The target is Aste57867_15408, a protein from Aphanomyces, and the sequence used here may cover just one of its domains. The site spans helices, strands and loops, mixing aromatic and aliphatic side chains with polar and acidic ones.

Target sequence: MIAHRIVRSTRLHLAGVQARATPGPSPVFEALWTRMSPHVMGKPCFGVCSDFKDGSFTYLVAIEVEEGSVLPEADWVTMAIPEHDFAVFDHKGDFTTIGETWEAIMQAKDLARDFSIPSIEKYEAGLTCDGGLAIWVATKTVQ

The starting design, a 79-residue minibinder: MKPGLLLFRPILMGYVWSPNPEAARRLVRLVEGGDWSEESFEEARRLVRRILANEPEAEAERVLRRVREAFELLREESR

Folding the sequences together gives this model.
Amino acid sequence: MIAHRIVRSTRLHLAGVQARATPGPSPVFEALWTRMSPHVMGKPCFGVCSDFKDGSFTYLVAIEVEEGSVLPEADWVTMAIPEHDFAVFDHKGDFTTIGETWEAIMQAKDLARDFSIPSIEKYEAGLTCDGGLAIWVATKTVQ
Amino acid sequence: MKPGLLLFRPILMGYVWSPNPEAARRLVRLVEGGDWSEESFEEARRLVRRILANEPEAEAERVLRRVREAFELLREESR
Repeated sequence: MIAHRIVRSTRLHLAGVQARATPGPSPVFEALWTRMSPHVMGKPCFGVCSDFKDGSFTYLVAIEVEEGSVLPEADWVTMAIPEHDFAVFDHKGDFTTIGETWEAIMQAKDLARDFSIPSIEKYEAGLTCDGGLAIWVATKTVQ
Repeated sequence: MKPGLLLFRPILMGYVWSPNPEAARRLVRLVEGGDWSEESFEEARRLVRRILANEPEAEAERVLRRVREAFELLREESR
């Protein structure tokens, strides 16, 4: 099992652009990140995986917003992520190897994941190179 | 942040799940290393084709046009 810590999150209100995706290299991810690039420099942003079905999932590229705020563009969607227990995996290495951390998480048989809650890639400084990157996966809560 | 890096990094975010992560790392080092010459672009072309080996050729060519645009912006930003 790769190293992680358990964190009780606070509620997050996210907004951005999303599409259906499958694991692996894809122009879908490039398009989403390109759309959001003006909004994700030097501040936290998120890649969010949800609604896993038939080998696909919804991927949202987002920033945190105030609930009910006016969104920058009409086709942005919102997502609320509830407060929940997460296993947090700090990614070692540059962002081009994030797939290795995901593989280790998916192979972690002892990790009781709660797939009803979205999984999150948190980019602490957005698309800059130097802010840190972590993967948050929801766990089934133990009292 | 340099506008050329803003153009480049979303490209790589699309391909971080590449079956060849070494090629992706080399491409990052190449673009961010400051040598945006035609010789460096030819190396970038080879790396993109390795990263996108399982994708249609038209997709690799589209990505390379965006990489060239980023090189031109970064070169201009460095003058």

All structures here are predicted, and every verdict on binding comes from their computed interfaces rather than from measurement. Each round mutates the best design so far, called the reference, and is compared with it. The starting design cannot be placed on the target with confidence.

## Round 1: R9Y

R9Y is predicted to strengthen binding greatly, and the mutant becomes the reference. The binder now settles into a defined position, with Tyr9 of its first helix against the target's Met41, Phe95, Leu127, Thr128 and Cys129. This mostly nonpolar patch probably accommodates an aromatic ring more readily than a charged arginine.

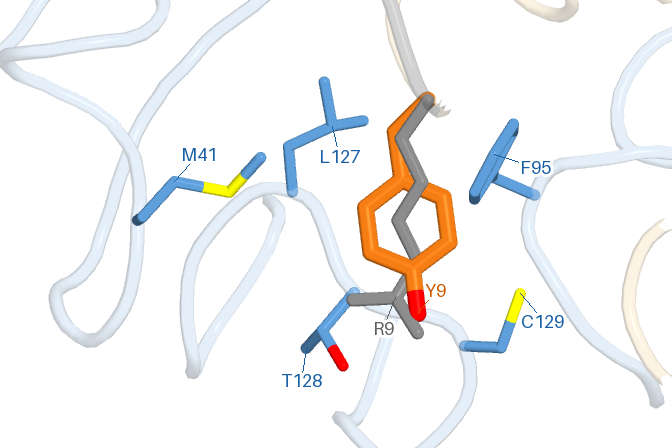
R9Y with Met41, Phe95, Leu127, Thr128 and Cys129, colored as in all the close-ups: old side chain gray, new one orange, target residues blue. Here and below, any dashes link polar atoms that lie close in one sampled model; the description keeps to bonds found in a majority of the models.

## Round 2: I11V

With I11V, predicted affinity falls, so Ile11 stays. Both side chains rest against the target's Glu30 from helix 1. Valine is one carbon smaller and favors helices less, which may matter, but the contacts show no clear cause.

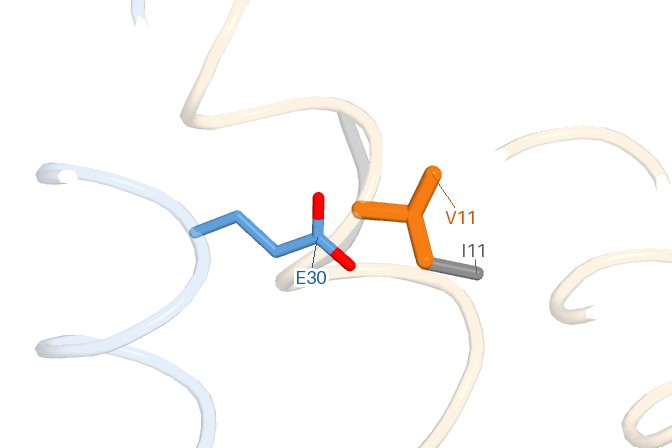
I11V beside the target's Glu30.

## Round 3: P10A

P10A gives a better predicted binder and is carried forward. Pro10 touches the target's Trp33, Thr34 and Leu127, while Ala10 keeps only Trp33 and Thr34. Nearby, the binder's Met13 reaches target Tyr123, and its Tyr15 forms a hydrogen bond to target Glu30. Proline lacks the amide hydrogen that helices use for backbone bonding, so replacing it may let helix 1 sit more comfortably.

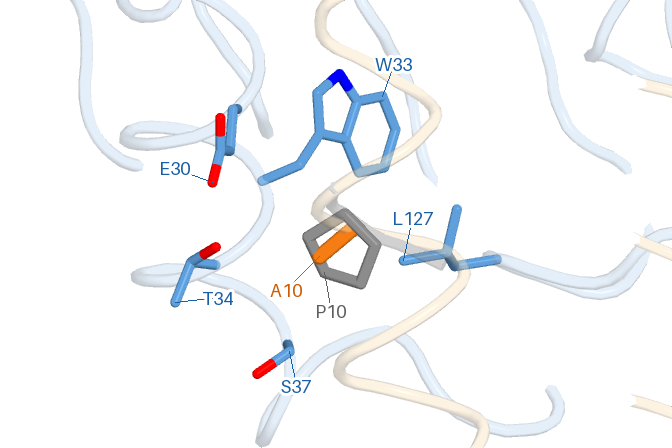
P10A with the target's Glu30, Trp33, Thr34, Ser37 and Leu127.

## Round 4: S18Y

S18Y is expected to reduce affinity and is dropped. Ser18, in a binder loop, has no lasting contact with the target, and tyrosine only grazes the target's Pro25. Meanwhile the neighboring Trp17 loses touch with target Pro25 and Gly99, suggesting that the added ring disturbs the loop for little return.

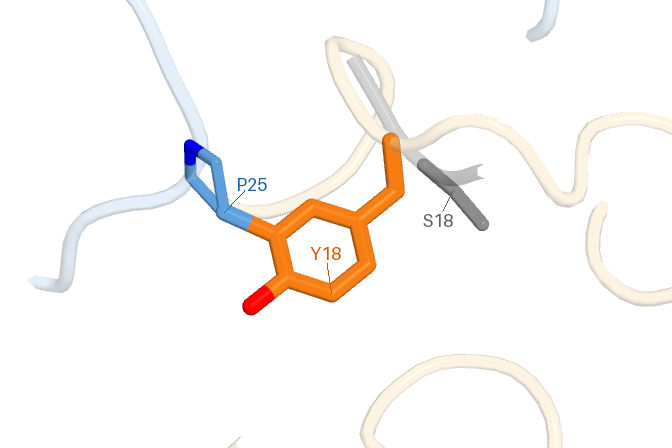
S18Y near the target's Pro25.

## Round 5: Y9N, R25Q, E32Y, E55K

Together, Y9N, R25Q, E32Y and E55K are predicted to weaken binding, and the reference stands. Asn9 keeps the target's Phe95 and Leu127, bonding to the latter's backbone, but gives up Thr128 and Cys129. In helix 2, Gln25 only brushes the target loop where Arg25 leaned on Thr97.

The binder's Tyr32 and Lys55 add hydrogen bonds to the backbones of target Cys129 and Pro25, respectively. These may not repay the missing ring at position 9, though no mutation can be singled out.

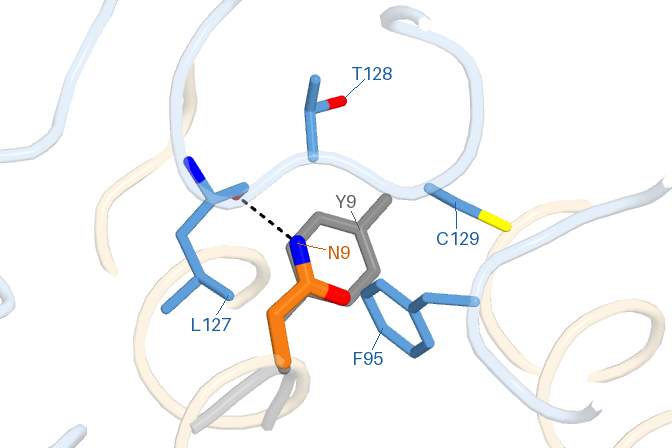
Y9N with the target's Phe95, Leu127, Thr128 and Cys129.

## Round 6: W17H

W17H leaves predicted affinity about the same, and Trp17 is retained. From its loop, tryptophan spans the target's Pro23, Gly24, Pro25, Gly99, Trp102 and Met106. Histidine holds only Gly24, Gly99 and Trp102, so a smaller ring apparently supplies much of what is needed.

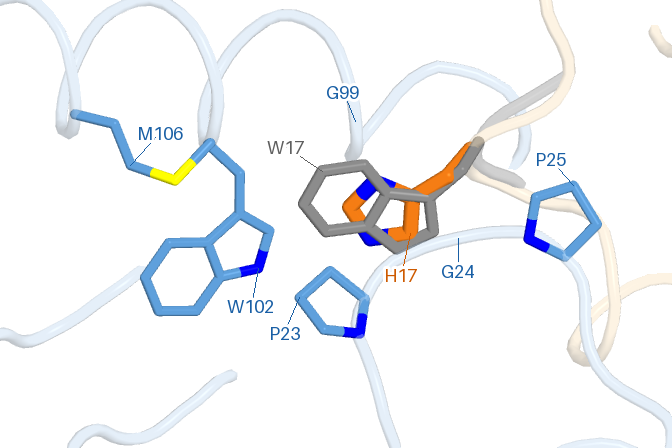
W17H among the target's Pro23, Gly24, Pro25, Gly99, Trp102 and Met106.

## Round 7: R66F

Predicted affinity falls sharply with R66F, which is discarded. Arg66, in helix 4, forms a salt bridge with the target's Glu30. Phenylalanine still touches that glutamate but cannot balance its charge, a likely reason for the drop. The binder's Arg25 also loses contact with target Thr97.

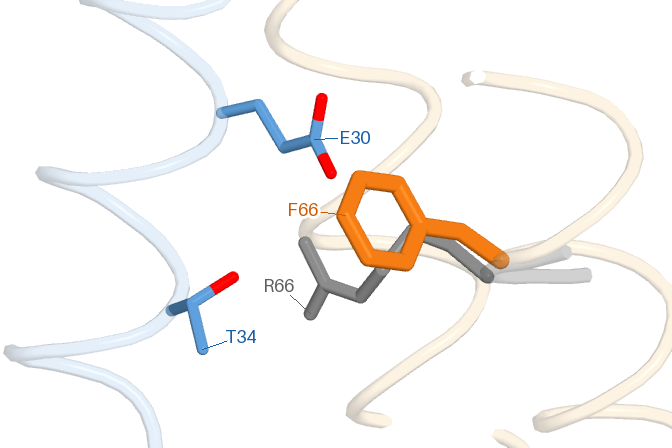
R66F with the target's Glu30 and Thr34.

## Round 8: Y9F

The Y9F mutant is expected to be a much weaker binder, so tyrosine stays. Phe9 meets the same target residues as Tyr9: Phe95, Leu127, Thr128 and Cys129. Only the hydroxyl is gone, and it has no evident hydrogen bond to the target. The contacts do not explain this result, but a ring alone seems insufficient.

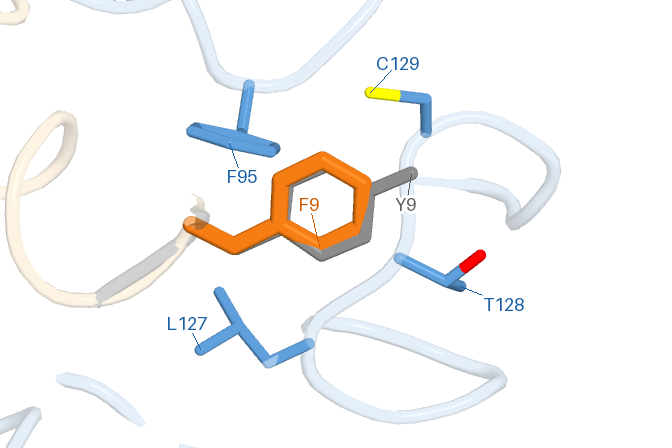
Y9F against the target's Phe95, Leu127, Thr128 and Cys129.

## Round 9: G14L

G14L is predicted to weaken binding substantially and is set aside. Gly14, in helix 1, makes a backbone-to-backbone hydrogen bond with the target's Ser26. Leucine preserves it and adds contacts with Ser26, Pro27 and Glu30, yet the binder's Met13, Tyr15 and Trp17 each lose an interaction, and its Glu32 ends up near the like-charged target Asp130. With the backbones so close, a bulky side chain probably shifts the binder.

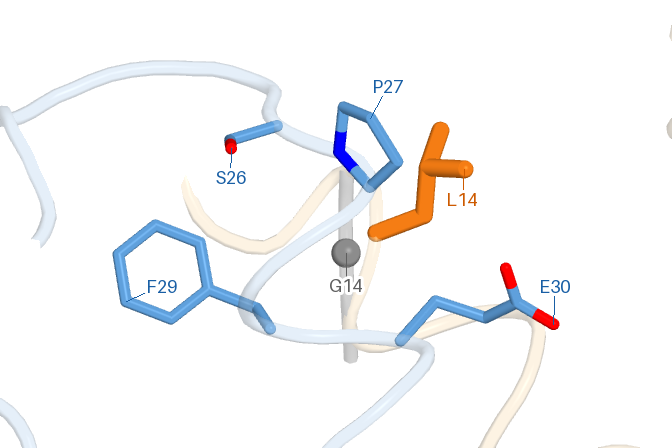
G14L with the target's Ser26, Pro27, Phe29 and Glu30.

## Round 10: I11L, V16Y, E55L, E59R

Combining I11L, V16Y, E55L and E59R yields a far poorer predicted binder, and none is kept. Val16, in a loop, nestles against the target's Phe95, Thr96 and Ile98. Tyr16 retains only Ile98 of these, hydrogen bonding instead to target Tyr59 and Glu121.

Leu11 still meets target Glu30, while Leu55 has a fainter hold on target Pro25 than Glu55 did. Arg59 trades an unfavorable approach to Glu30 for contact with target Pro27. Crowding at position 16 is plausible but not tested alone.

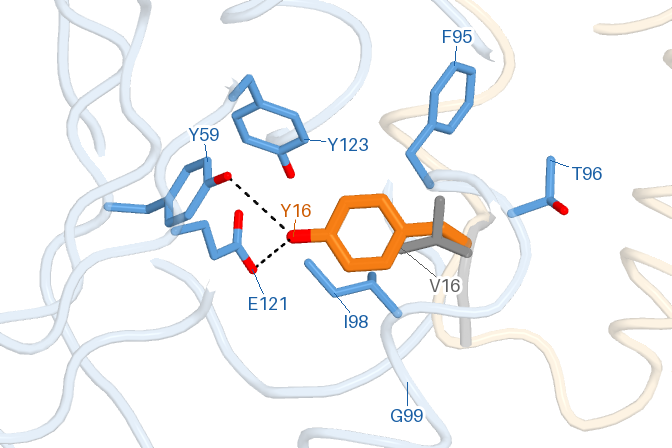
V16Y with the target's Tyr59, Phe95, Thr96, Ile98, Gly99, Glu121 and Tyr123.

## Round 11: A10I

A10I is expected to reduce affinity markedly, leaving Ala10 in place. Isoleucine touches the same target residues, Trp33 and Thr34, but contacts shift around it. The binder's Ile11 and Tyr15 let go of target Glu30, while its Leu12 and Pro21 pick up target Thr96 and Glu100. Isoleucine may be too large to fit without moving the helix.

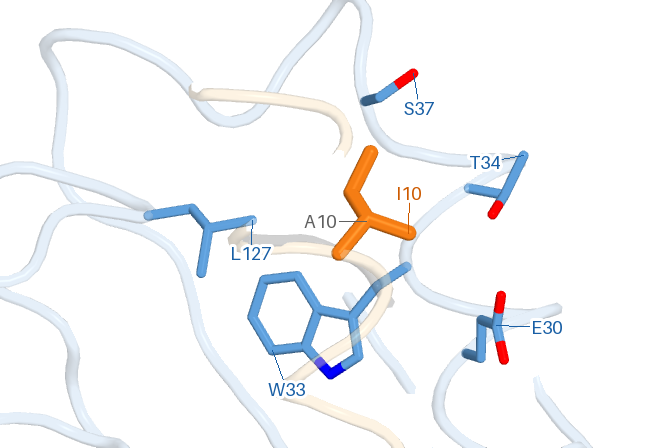
A10I with the target's Glu30, Trp33, Thr34, Ser37 and Leu127.

## Round 12: L6E, M13K, V16T, W17Y

Predicted affinity drops steeply with L6E, M13K, V16T and W17Y, and the set is rejected. In helix 1, Glu6 keeps the target's Met41 but loses the Ser37 and Leu127 contacts of Leu6. Lys13 retains methionine's neighbors, including target Trp33 and Phe95, adding a salt bridge to Glu121 and a hydrogen bond to Tyr123.

Thr16 loses target Ile98, and Tyr17 bonds to Glu121 while leaving Trp102 and Met106. The cost of putting polar groups against nonpolar surface may outweigh the new bonds, though the blame cannot be divided.

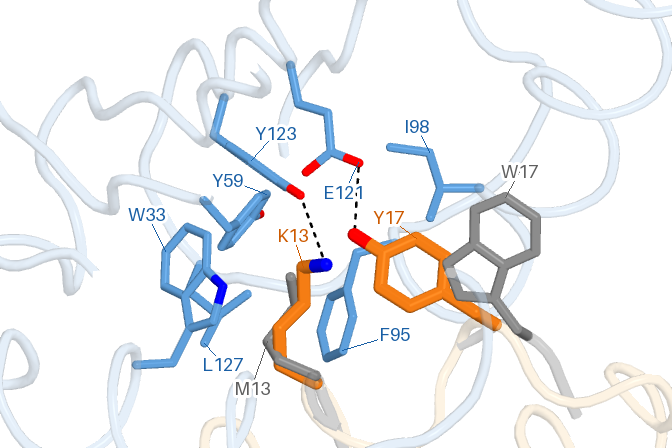
W17Y and M13K with the target's Trp33, Tyr59, Phe95, Ile98, Glu121, Tyr123 and Leu127.

## Round 13: M1F, L6F, R62Y, R66K

The design carrying M1F, L6F, R62Y and R66K is a much poorer predicted binder and goes no further. At the binder's N-terminus, Phe1 touches target Met41 where Met1 touched Thr128, and Phe6 adds target Val40 to leucine's contacts. In helix 4, Lys66 preserves a salt bridge to target Glu30, but Tyr62 replaces Arg62's bridge with a hydrogen bond. Either the lost charge or the extra bulk could be responsible.

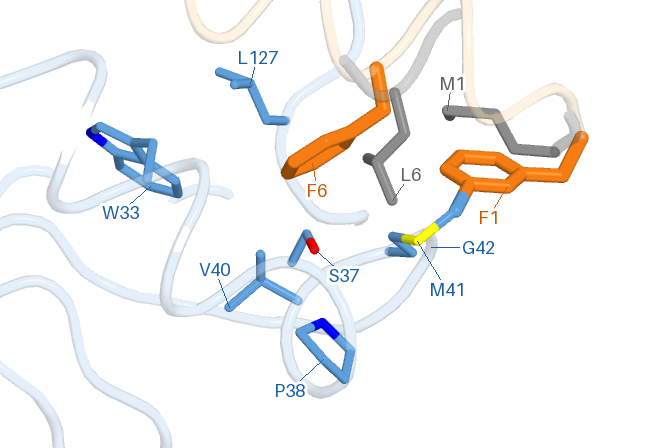
L6F and M1F with the target's Trp33, Ser37, Pro38, Val40, Met41, Gly42 and Leu127.

## Round 14: Y9W, L12A, R62V, R66D

Y9W, L12A, R62V and R66D are together predicted to weaken binding severely, and all are discarded. The binder no longer has a reliable placement, so its new contacts cannot be read. The mutations enlarge the ring at position 9, trim Leu12 where it met target Phe95, and remove both arginines paired with target Glu30. Asp66 could even repel that glutamate.

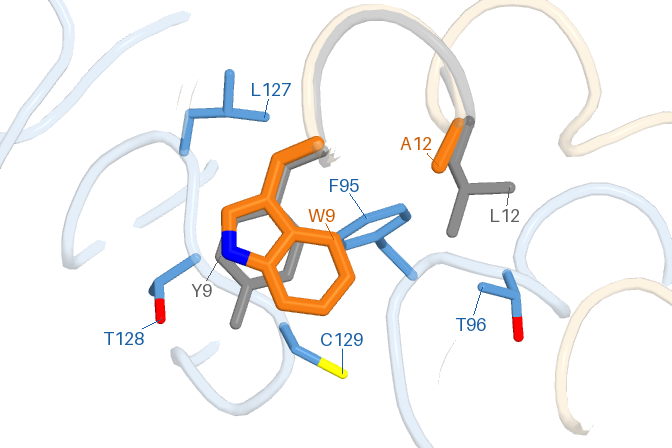
Y9W and L12A with the target's Phe95, Thr96, Leu127, Thr128 and Cys129.

## Round 15: L6P, N20D, V28L, V63I

L6P, N20D, V28L and V63I are expected to reduce affinity, so the reference is unchanged. Pro6 keeps the target's Ser37 and Met41 but loses Leu127. In helix 2, Leu28 extends valine's contact with target Cys129 to Asp94 and Thr96. Position 20 stays without a regular partner, and position 63 still just skims target Glu30. Proline may strain helix 1, but its effect is not isolated.

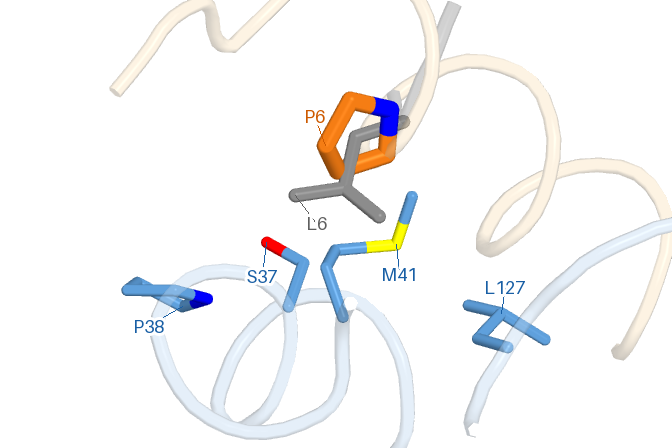
L6P with the target's Ser37, Pro38, Met41 and Leu127.

## Round 16: L6M, A10V, A24K, W36Y

L6M, A10V, A24K and W36Y are expected to enhance affinity, and all are adopted. Met6 lies against the target's Ser37 and Met41, losing Leu127. Val10 keeps target Trp33 and Thr34, perhaps fitting where the longer isoleucine struggled. In helix 2, Lys24 retains alanine's contact with target Thr96 and adds a hydrogen bond to its backbone. Loop position 36 has no persistent target contact before or after.

The binder's Leu12 also gains target Thr96, while its Ile11 and Tyr15 lose Glu30 and its Met13 loses Tyr123. Those interactions thus look dispensable, and their loss probably cannot account for earlier declines by itself. Credit for the gain belongs to the whole set.

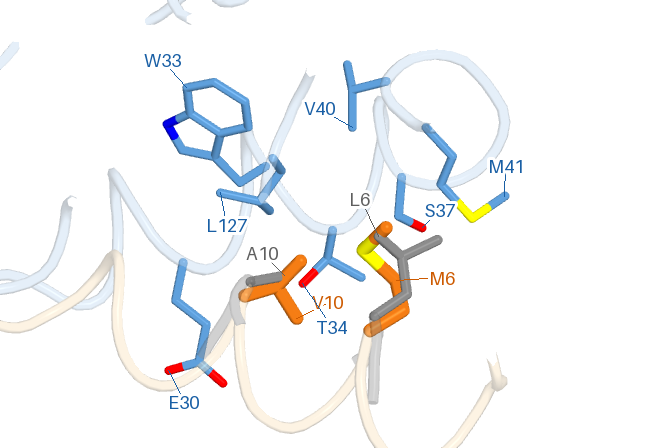
A10V and L6M with the target's Glu30, Trp33, Thr34, Ser37, Val40, Met41 and Leu127.

## What this target wants

The round 16 design is the best overall, differing from the start by L6M, R9Y, P10V, A24K and W36Y. It is a far better predicted binder than the start, with a confidently modelled interface.

Final sequence: MKPGLMLFYVILMGYVWSPNPEAKRRLVRLVEGGDYSEESFEEARRLVRRILANEPEAEAERVLRRVREAFELLREESR

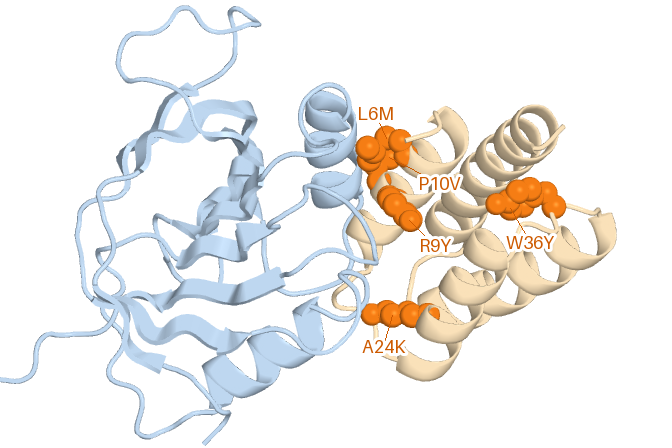
The final complex, with the target pale blue, the binder pale orange and side chains that differ from the start as orange spheres.

The predictions favor a largely nonpolar face on the binder's first helix. They most clearly prefer tyrosine at position 9, against the target's Phe95 and its Leu127 to Cys129 loop. Position 10 suits a compact alanine or valine beside target Trp33 and Thr34, and glycine suits position 14, close to the target backbone. Isoleucine is preferred to valine at 11. The binder's Met6, Leu12, Met13 and Val16 complete the nonpolar surface, though they were only varied in combinations.

Around that face, the predictions favor a ring at binder position 17, tryptophan or histidine, near target Gly99 and Trp102. They also favor positive charge facing target Glu30, supplied by Arg62 and Arg66, with the clearer evidence for Arg66.

They argue against phenylalanine at binder positions 9 and 66, proline or isoleucine at 10, and bulky additions such as leucine at 14 or tyrosine at 18. Extra contacts and hydrogen bonds are no guarantee here, since several designs gain them while predicted affinity falls.